Side chain swaps in a nanobody against a bacterial methyltransferase domain

The target was a bacterial methyltransferase domain-containing protein: MWENRFATSPDYVFGTAPAQFMVDHRDHLIKGATALAVADGEGRNSVYMAEQGMDVTALEFAPSAIARAHKLASERGVSVEFLQRDIMNEPWPARTYDLVAGIFIQFVGPDGRRQQFQRMKDATKPGGLVMLHGYRPEQLDYGTGGPPNAENMYTEVILRAAFVGWDILVLKEYDREVQEGRGHSGMSALIDLIARKPA

The starting binder was a nanobody of 118 residues: EVQLVESGGGLVQPGGSLTLSCAASGSTIEGMLAAWYRQAPGKKRELVAGISIDGGTDYMDSVKGRFTISRDNAKNSVYLQMNSLRAEDTAVYYCAASVGLSGMMGYWGQGTLVTVSS

Predicted structure:
């Protein structure tokens, strides 16, 4: 039986269900803890974190995606602080968070990624977590979506190097059939990272 | 909601050129990833060219030097200039864009057919 069948909404490009990565690691989504969702899109992941009882801030640039995220939060009866931000060129919130999540945030090349990751690290409390979920360069072979530039994508080597000194709880490459709304369907080349910031 | 409409496809002789256009509506494509994909009959859909938010471009090996992706945020459009066309370039070409800052292609056009026939 499909235990986690989420409602399909034609208004939401990737549906309203969280990425399976978030569901698989929901034991890290601690009630009462603070979370920052980077490049949140239409809110499917930030709303899920809020449904787990987290205090969630979400960063996104596109007004249409933010509007859909507000609608989703309202429909689910949860509160999320949605902030419109140019993630690369505008300041992030001054506070730090127990959890900083980047789910499919591969919209810049290596130099921009280094800046993006540094900002995520700075936003993470000592002892807090960074969660990353994205594509590997092999995704280009599937044609099922993802970033169009190989250099924007992650490998185990890239992520391990980027989080030297952190406690790597999860670093896993895998392929998986993905069904996420009308925008993404098919085999995907994926990689996950969960890393804890030193105390 | 962003809608993408491709145009500029057609029949062309080998060695010829076409310019594909992808007009976006419903929201700006500024701040989005954009790409062209293609699908030939009986083949899987494949990435042809992409343009990142920071302006970086990438191309599949077989089209490098022949195809150029570009974007014009003021016209809310993405283009694919295709030169030195070959029979194997025959396909339906799809424009795609990300949903906001997401690294996932979420908006897709309906496609425009390019036929390269000797």
């Amino acid at each position: 039986m499909w235990e986690n069948r989420f409602a399909t909404s034609p208004d939401y490009v990737f549906g309203t269900a969280p990425a399976q990565f978030m569901v698989d690691h929901r034991d890290h989504l601690i009630k009462g803890a603070t979370a920052l969702a980077v490049a949140d899109g239409e809110g499917r992941n930030s709303v899920y974190m809020a449904e787990q009882g987290m205090d969630v801030t979400a960063l996104e640039f596109a007004p249409s995606a933010i509007a859909r995220a507000h609608k989703l939060a309202s429909e689910r009866g949860v509160s999320v602080e949605f902030l419109q931000r140019d993630i690369m060129n505008e300041p992030w919130p001054a506070r730090t968070y127990d959890l900083v999540a980047g789910i499919f945030i591969q919209f810049v090349g290596p130099d921009g990624r280094r800046q993006q990751f540094q900002r995520m690290k700075d936003a993470t409390k000592p002892g807090g977590l960074v969660m990353l979920h994205g594509y590997r360069p092999e995704q280009l072979d599937y044609g099922t979506g993802g970033p169009p530039n190989a250099e924007n994508m992650y490998t185990e080597v890239i992520l391990r190097a980027a989080f030297v000194g952190w406690d790597i709880l999860v670093l896993k490459e895998y392929d998986r059939e993905v069904q996420e709304g009308r925008g993404h369907s098919g085999m995907s080349a994926l990689i996950d990272l969960i890393a804890r910031k030193p105390a | 909601e962003v809608q993408l409409v491709e145009s500029g496809g057609g029949l062309v002789q080998p060695g010829g050129s076409l310019t594909l256009s992808c007009a976006a509506s419903g929201s700006t494509i500024e701040g989005m990833l954009a790409a062209w994909y293609r699908q030939a009959p009986g083949k899987k859909r494949e990435l042809v060219a992409g343009i990142s938010i920071d302006g970086g471009t990438d191309y599949m090996d077989s089209v490098k030097g022949r195809f150029t992706i570009s974007r014009d945020n003021a016209k809310n459009s993405v283009y694919l200039q295709m030169n030195s066309l070959r029979a194997e370039d025959t396909a339906v070409y799809y424009c795609a864009a990300s949903v906001g800052l997401s690294g996932m292609m979420g908006y897709w056009g309906q496609g425009t057919l390019v036929t390269v026939s000797s």

The nanobody's third binding loop, CDR3, lay against an aromatic-rich site that included target F14, F61, F104, F107 and Y135. CDR1 and CDR2 met target F107 and the stretch from P147 to N152. Numbering is sequential along each chain, with no antibody scheme. All structures and binding outcomes here were computed, not measured.

Step 1 swapped binder L to M at position 101 and M to R at position 104. The leucine had touched target A39, E60, F61, I87 and F107, and the methionine target F14, F104 and Y135. The prediction was a large improvement on the start, making this the baseline, the best design so far and the basis for further swaps. Binder M101 reached target D86, while R104 kept the aromatic contacts and formed a salt bridge to target E180, despite the nearby positive charge of target R44. That bridge plausibly helped, though either swap could have contributed.

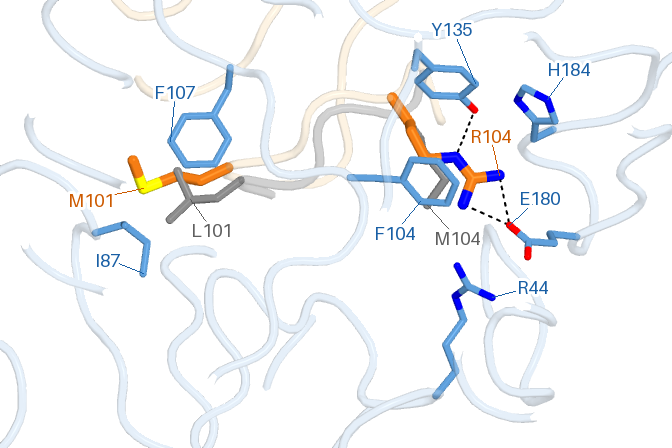
L to M at 101 and M to R at 104 near target I87, F107 and E180, with old side chains gray, new ones orange and target residues blue. In every panel, a dashed line is a polar contact in that particular model; some don't hold up in repeat predictions, and the text doesn't count them.

Step 2 swapped T to H at position 57, which grazed target N149, and R to S at position 104, the partner of target E180. The computed binding call was a large loss. Binder H57 stayed peripheral, while S104 retained only target F14. Serine was probably too short for this site.

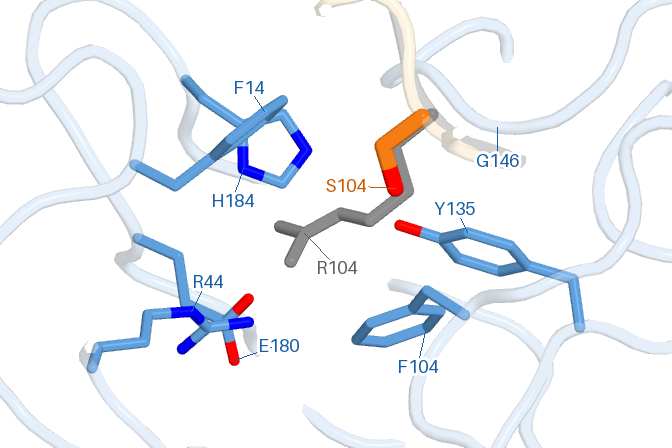
R to S at 104, with target F14, F104, Y135 and E180.

Step 3 swapped the same bridging arginine alone, R to W at position 104. Predicted recognition of the target was far poorer than in the baseline. The tryptophan lay against target G15, R44 and F104, giving up F14, Y135 and E180. Bulk apparently could not replace a flexible chain with a positive tip.

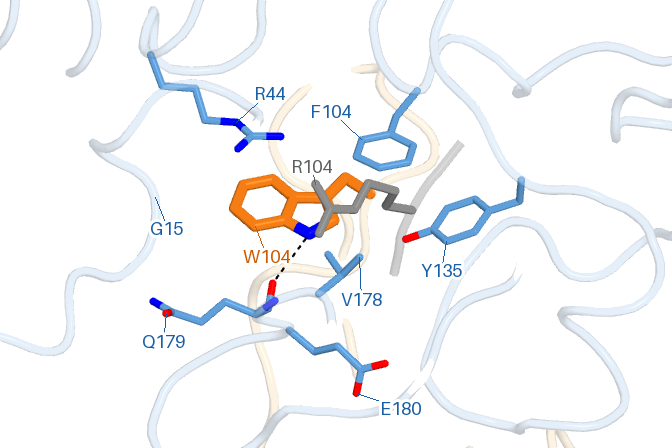
R to W at 104, with target G15, R44, F104 and E180.

Step 4 swapped M to V at position 105 and Y to W at position 107. The methionine had rested on target G145 and P148, while the tyrosine touched target V13 and hydrogen bonded to R68. This variant was expected to bind far worse. The valine made only glancing contacts, and the tryptophan touched target V13 and R68 without the hydrogen bond. Either loss may have mattered.

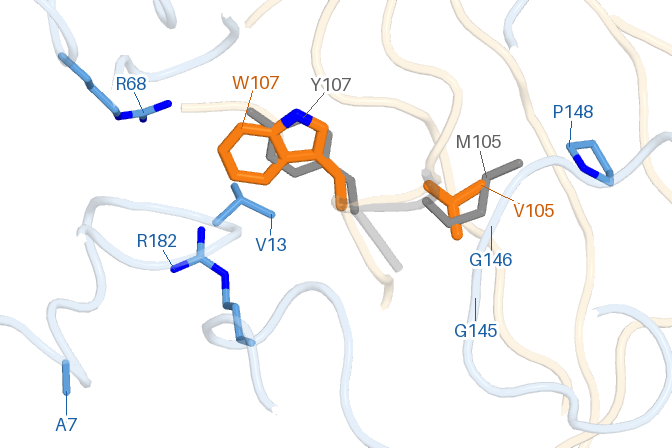
M to V at 105 and Y to W at 107, with target V13, R68 and P148.

Step 5 swapped I to Y at position 53 and S to L at position 102. The isoleucine had held target F107 through packing and a backbone hydrogen bond, and the serine had skimmed target F104 and F107. With both in place, modelled engagement was about equal to the baseline's, so neither was kept. Binder Y53 added hydrogen bonds to target D86 and N89, and L102 met target F14 and G41. The extra contacts brought no evident net benefit.

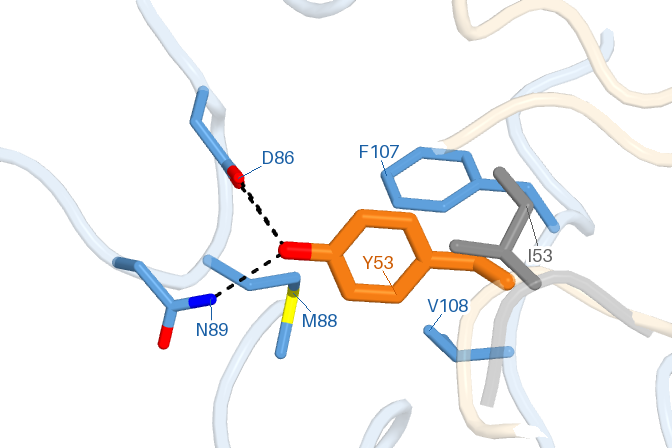
I to Y at 53, with target D86, N89 and F107.

Step 6 swapped D to P at position 54 and T to V at position 57. The aspartate had touched target V108 and hydrogen bonded to the G109 backbone, while the threonine brushed target N149. The prediction was a regression from the baseline. Proline found no lasting contact, and neighboring binder I53 lost its hold on target F107. Since the valine stayed peripheral, a CDR2 loop disturbed by proline seemed the likelier cause.

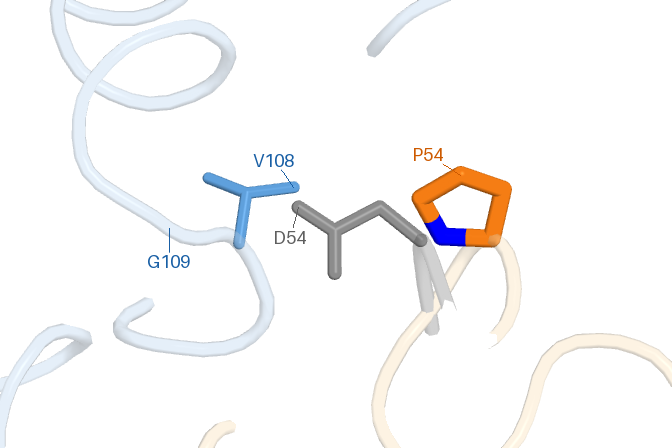
D to P at 54, with target V108 and G109.

Step 7 swapped G to V at position 50, in faint contact with target P148 and N149. The computed call was a large loss. The variant could not be placed reliably on the target, leaving no contacts to interpret. Possibly there was no room for a branched side chain.

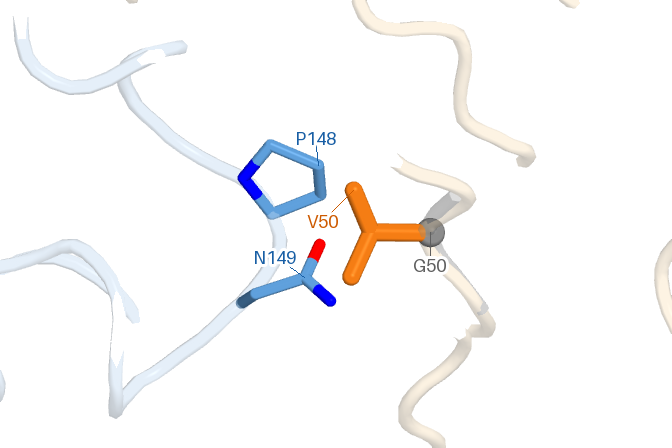
G to V at 50, laid onto the baseline's pose beside target P148 and N149.

Step 8 swapped E to R at position 30, a CDR1 residue that scarcely reached target F61. Predicted recognition improved, and this became the baseline. The arginine settled against target F61 and made a salt bridge with D86, while binder L33 and I53 gained contacts with target P147 and V108, respectively. A positive charge likely suited this acidic neighborhood better than a negative one.

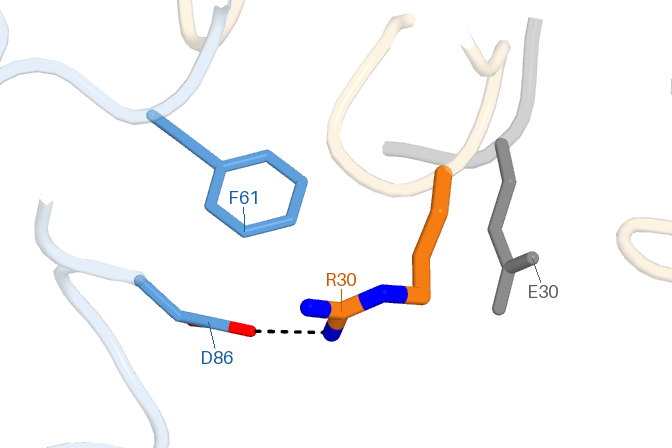
E to R at 30, with target F61 and D86.

Step 9 swapped D to I at position 54, which contacted target V108 and G109, and V to I at position 99, which sat against target V13, F14 and E42. This one came out as a far worse predicted binder. Binder I99 kept the same partners, but I54 lost both of the aspartate's, and the bridge from binder R30 to target D86 disappeared. Isoleucine's side chain cannot hydrogen bond, which again pointed toward position 54.

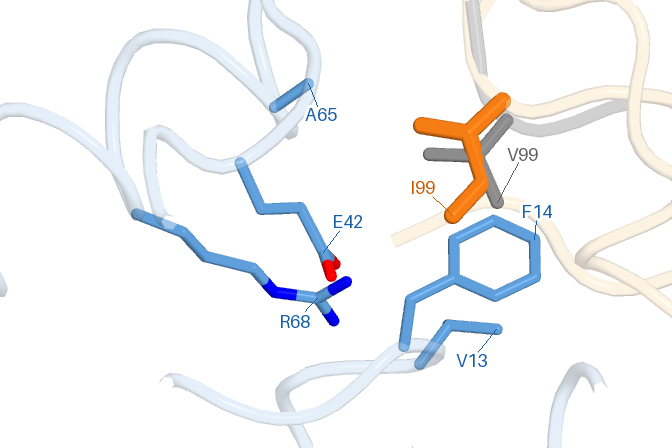
V to I at 99, with target V13, F14 and E42.

Step 10 swapped S to H at position 52 and R to L at position 104. The serine had hydrogen bonded to target N152, and the arginine to target Y135 alongside its E180 bridge. With these in place, the target was engaged far worse in the model. Leucine kept the aromatic packing but neither polar link. Histidine leaned on target V108, and binder D54 and G56 lost their hydrogen bonds, so both swaps may have hurt.

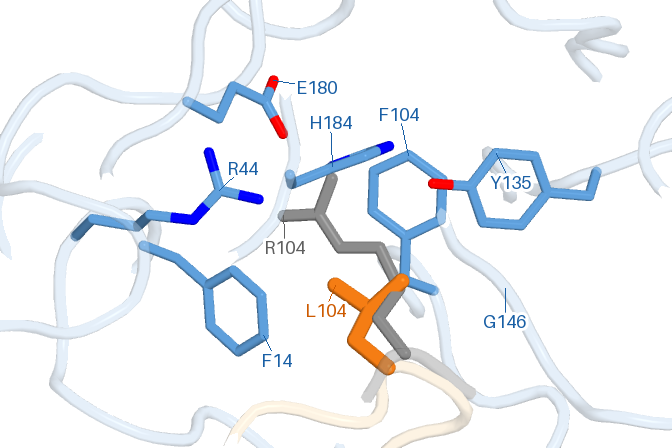
R to L at 104, with target F14, F104, Y135 and E180.

Step 11 swapped G to Y at position 106, which lay just within reach of target V13, F14 and R182. The result was a large predicted regression. The new ring rested on target V13, while binder Y107 lost that contact and binder V99 lost target E42. The tyrosine seemed to crowd its own neighbors.

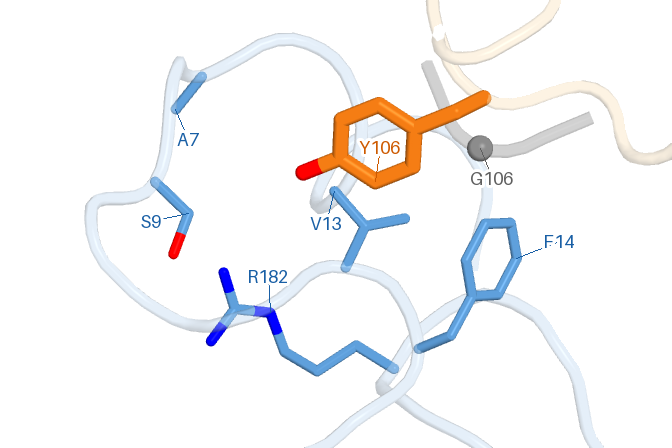
G to Y at 106, with target V13, F14 and R182.

Step 12 swapped I to A at position 53, which lay against target F107 and V108, and M to I at position 105, which touched target P148. The computed call was a gain, and both swaps joined the baseline. Binder A53 stayed on target F107 and regained a backbone hydrogen bond to it, while I105 made little contact. Binder T28, S52 and M101 picked up target F61, V108 and A39, respectively, though S52 lost its bond to target N152. The loops may have seated better, but neither swap could be credited alone.

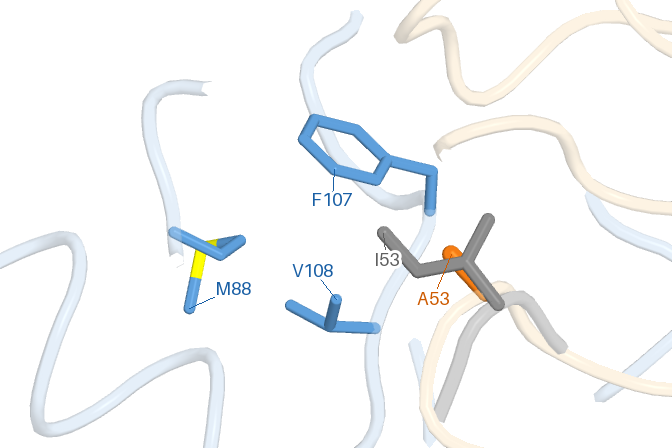
I to A at 53, with target M88, F107 and V108.

Step 13 swapped A to L at position 53, on target F107, and S to A at position 102, loosely beside target F104 and F107. Predicted recognition was far poorer than in the baseline. Leucine preserved both links to target F107, binder A102 remained marginal, and binder S52 lost target V108. These modest shifts did not explain so large a drop.

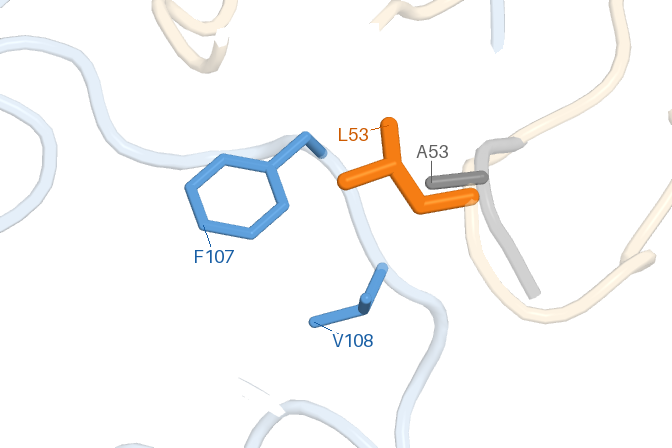
A to L at 53, with target F107 and V108.

Step 14 swapped that lightly engaged serine alone, S to G at position 102. The variant was expected to bind about the same, and the baseline kept its serine. Glycine skimmed the same target residues, F104 and F107, suggesting that the hydroxyl contributed little.

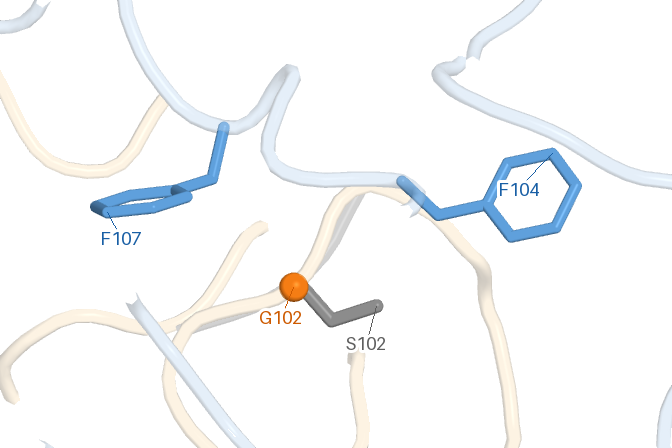
S to G at 102, with target F104 and F107.

Step 15 swapped S to G at position 52, which touched target V108, and R to E at position 104, which bridged to target E180. With this pair in place, modelled engagement was far worse. Glycine lost the packing on target V108. Glutamate kept the aromatic contacts and hydrogen bonded to target Y135 and H184, but set a negative charge beside target E180. Repulsion there was a likely contributor.

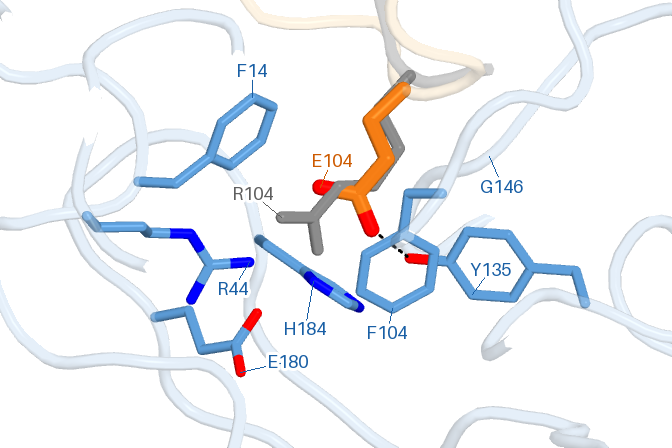
R to E at 104, with target R44, Y135, E180 and H184.

Step 16 swapped M to Y at position 32 and T to Y at position 57, which had only brushed target A62 and N149, respectively. The prediction was a large regression from the baseline. Binder Y57 stayed peripheral, while Y32 met target F61 and F107 and hydrogen bonded to D86. Binder T28 and R30 both lost target F61, and R30 lost its bridge to target D86, so the new ring probably displaced more useful contacts.

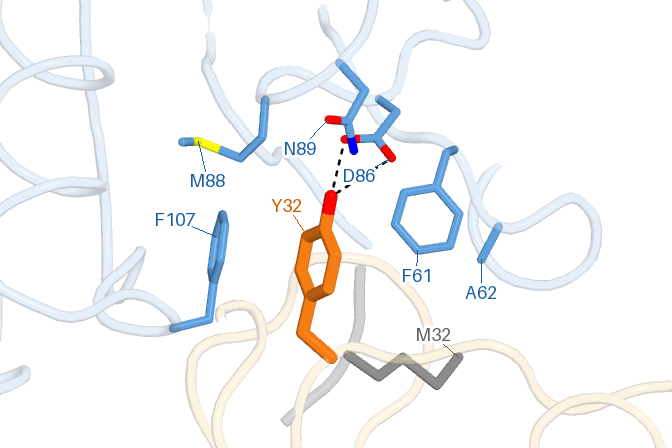
M to Y at 32, with target F61, D86 and F107.

The best design overall came from step 12 and was predicted to bind far better than the start. It carried R30, A53, M101, R104 and I105: EVQLVESGGGLVQPGGSLTLSCAASGSTIRGMLAAWYRQAPGKKRELVAGISADGGTDYMDSVKGRFTISRDNAKNSVYLQMNSLRAEDTAVYYCAASVGMSGRIGYWGQGTLVTVSS

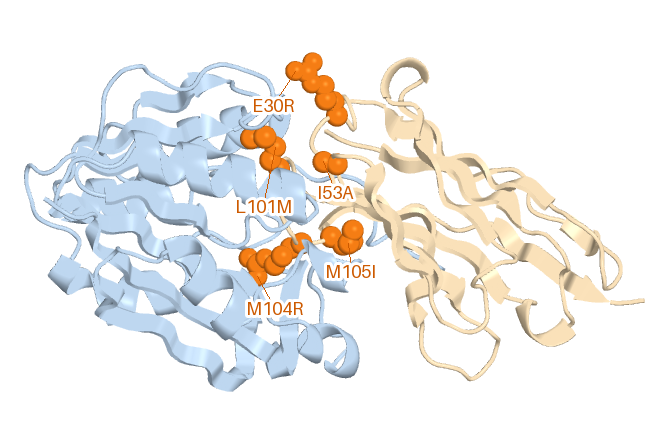
The whole final complex, with the target pale blue, the binder pale orange and side chains that differ from the start as orange spheres.

The predictions favored arginines at binder positions 30 and 104, each lying against aromatic surface and ending at acidic partners: target D86 and E90 for the first, and E180 for the second. Variants with serine, tryptophan, leucine or glutamate at 104 all fared far worse, although only tryptophan was tested alone. Hydrophobic binder residues carried much of the remaining interface, with M101 among target F61, I87 and F107, V99 on target V13 and F14, and L33 on target P147 and P148.

In the binder's CDR2, the predictions favored serine at 52, a hydrogen-bonding aspartate at 54, and alanine at 53 when paired with isoleucine at 105, though tyrosine at 53 was tolerated in another pairing. Position 102 accepted serine or glycine, and tyrosine at 107 supplied a hydrogen bond to target R68. The changes to avoid, by these predictions, were added bulk at binder glycines 50 and 106, a negative charge beside target E180, and new rings that gained contacts at their neighbors' expense.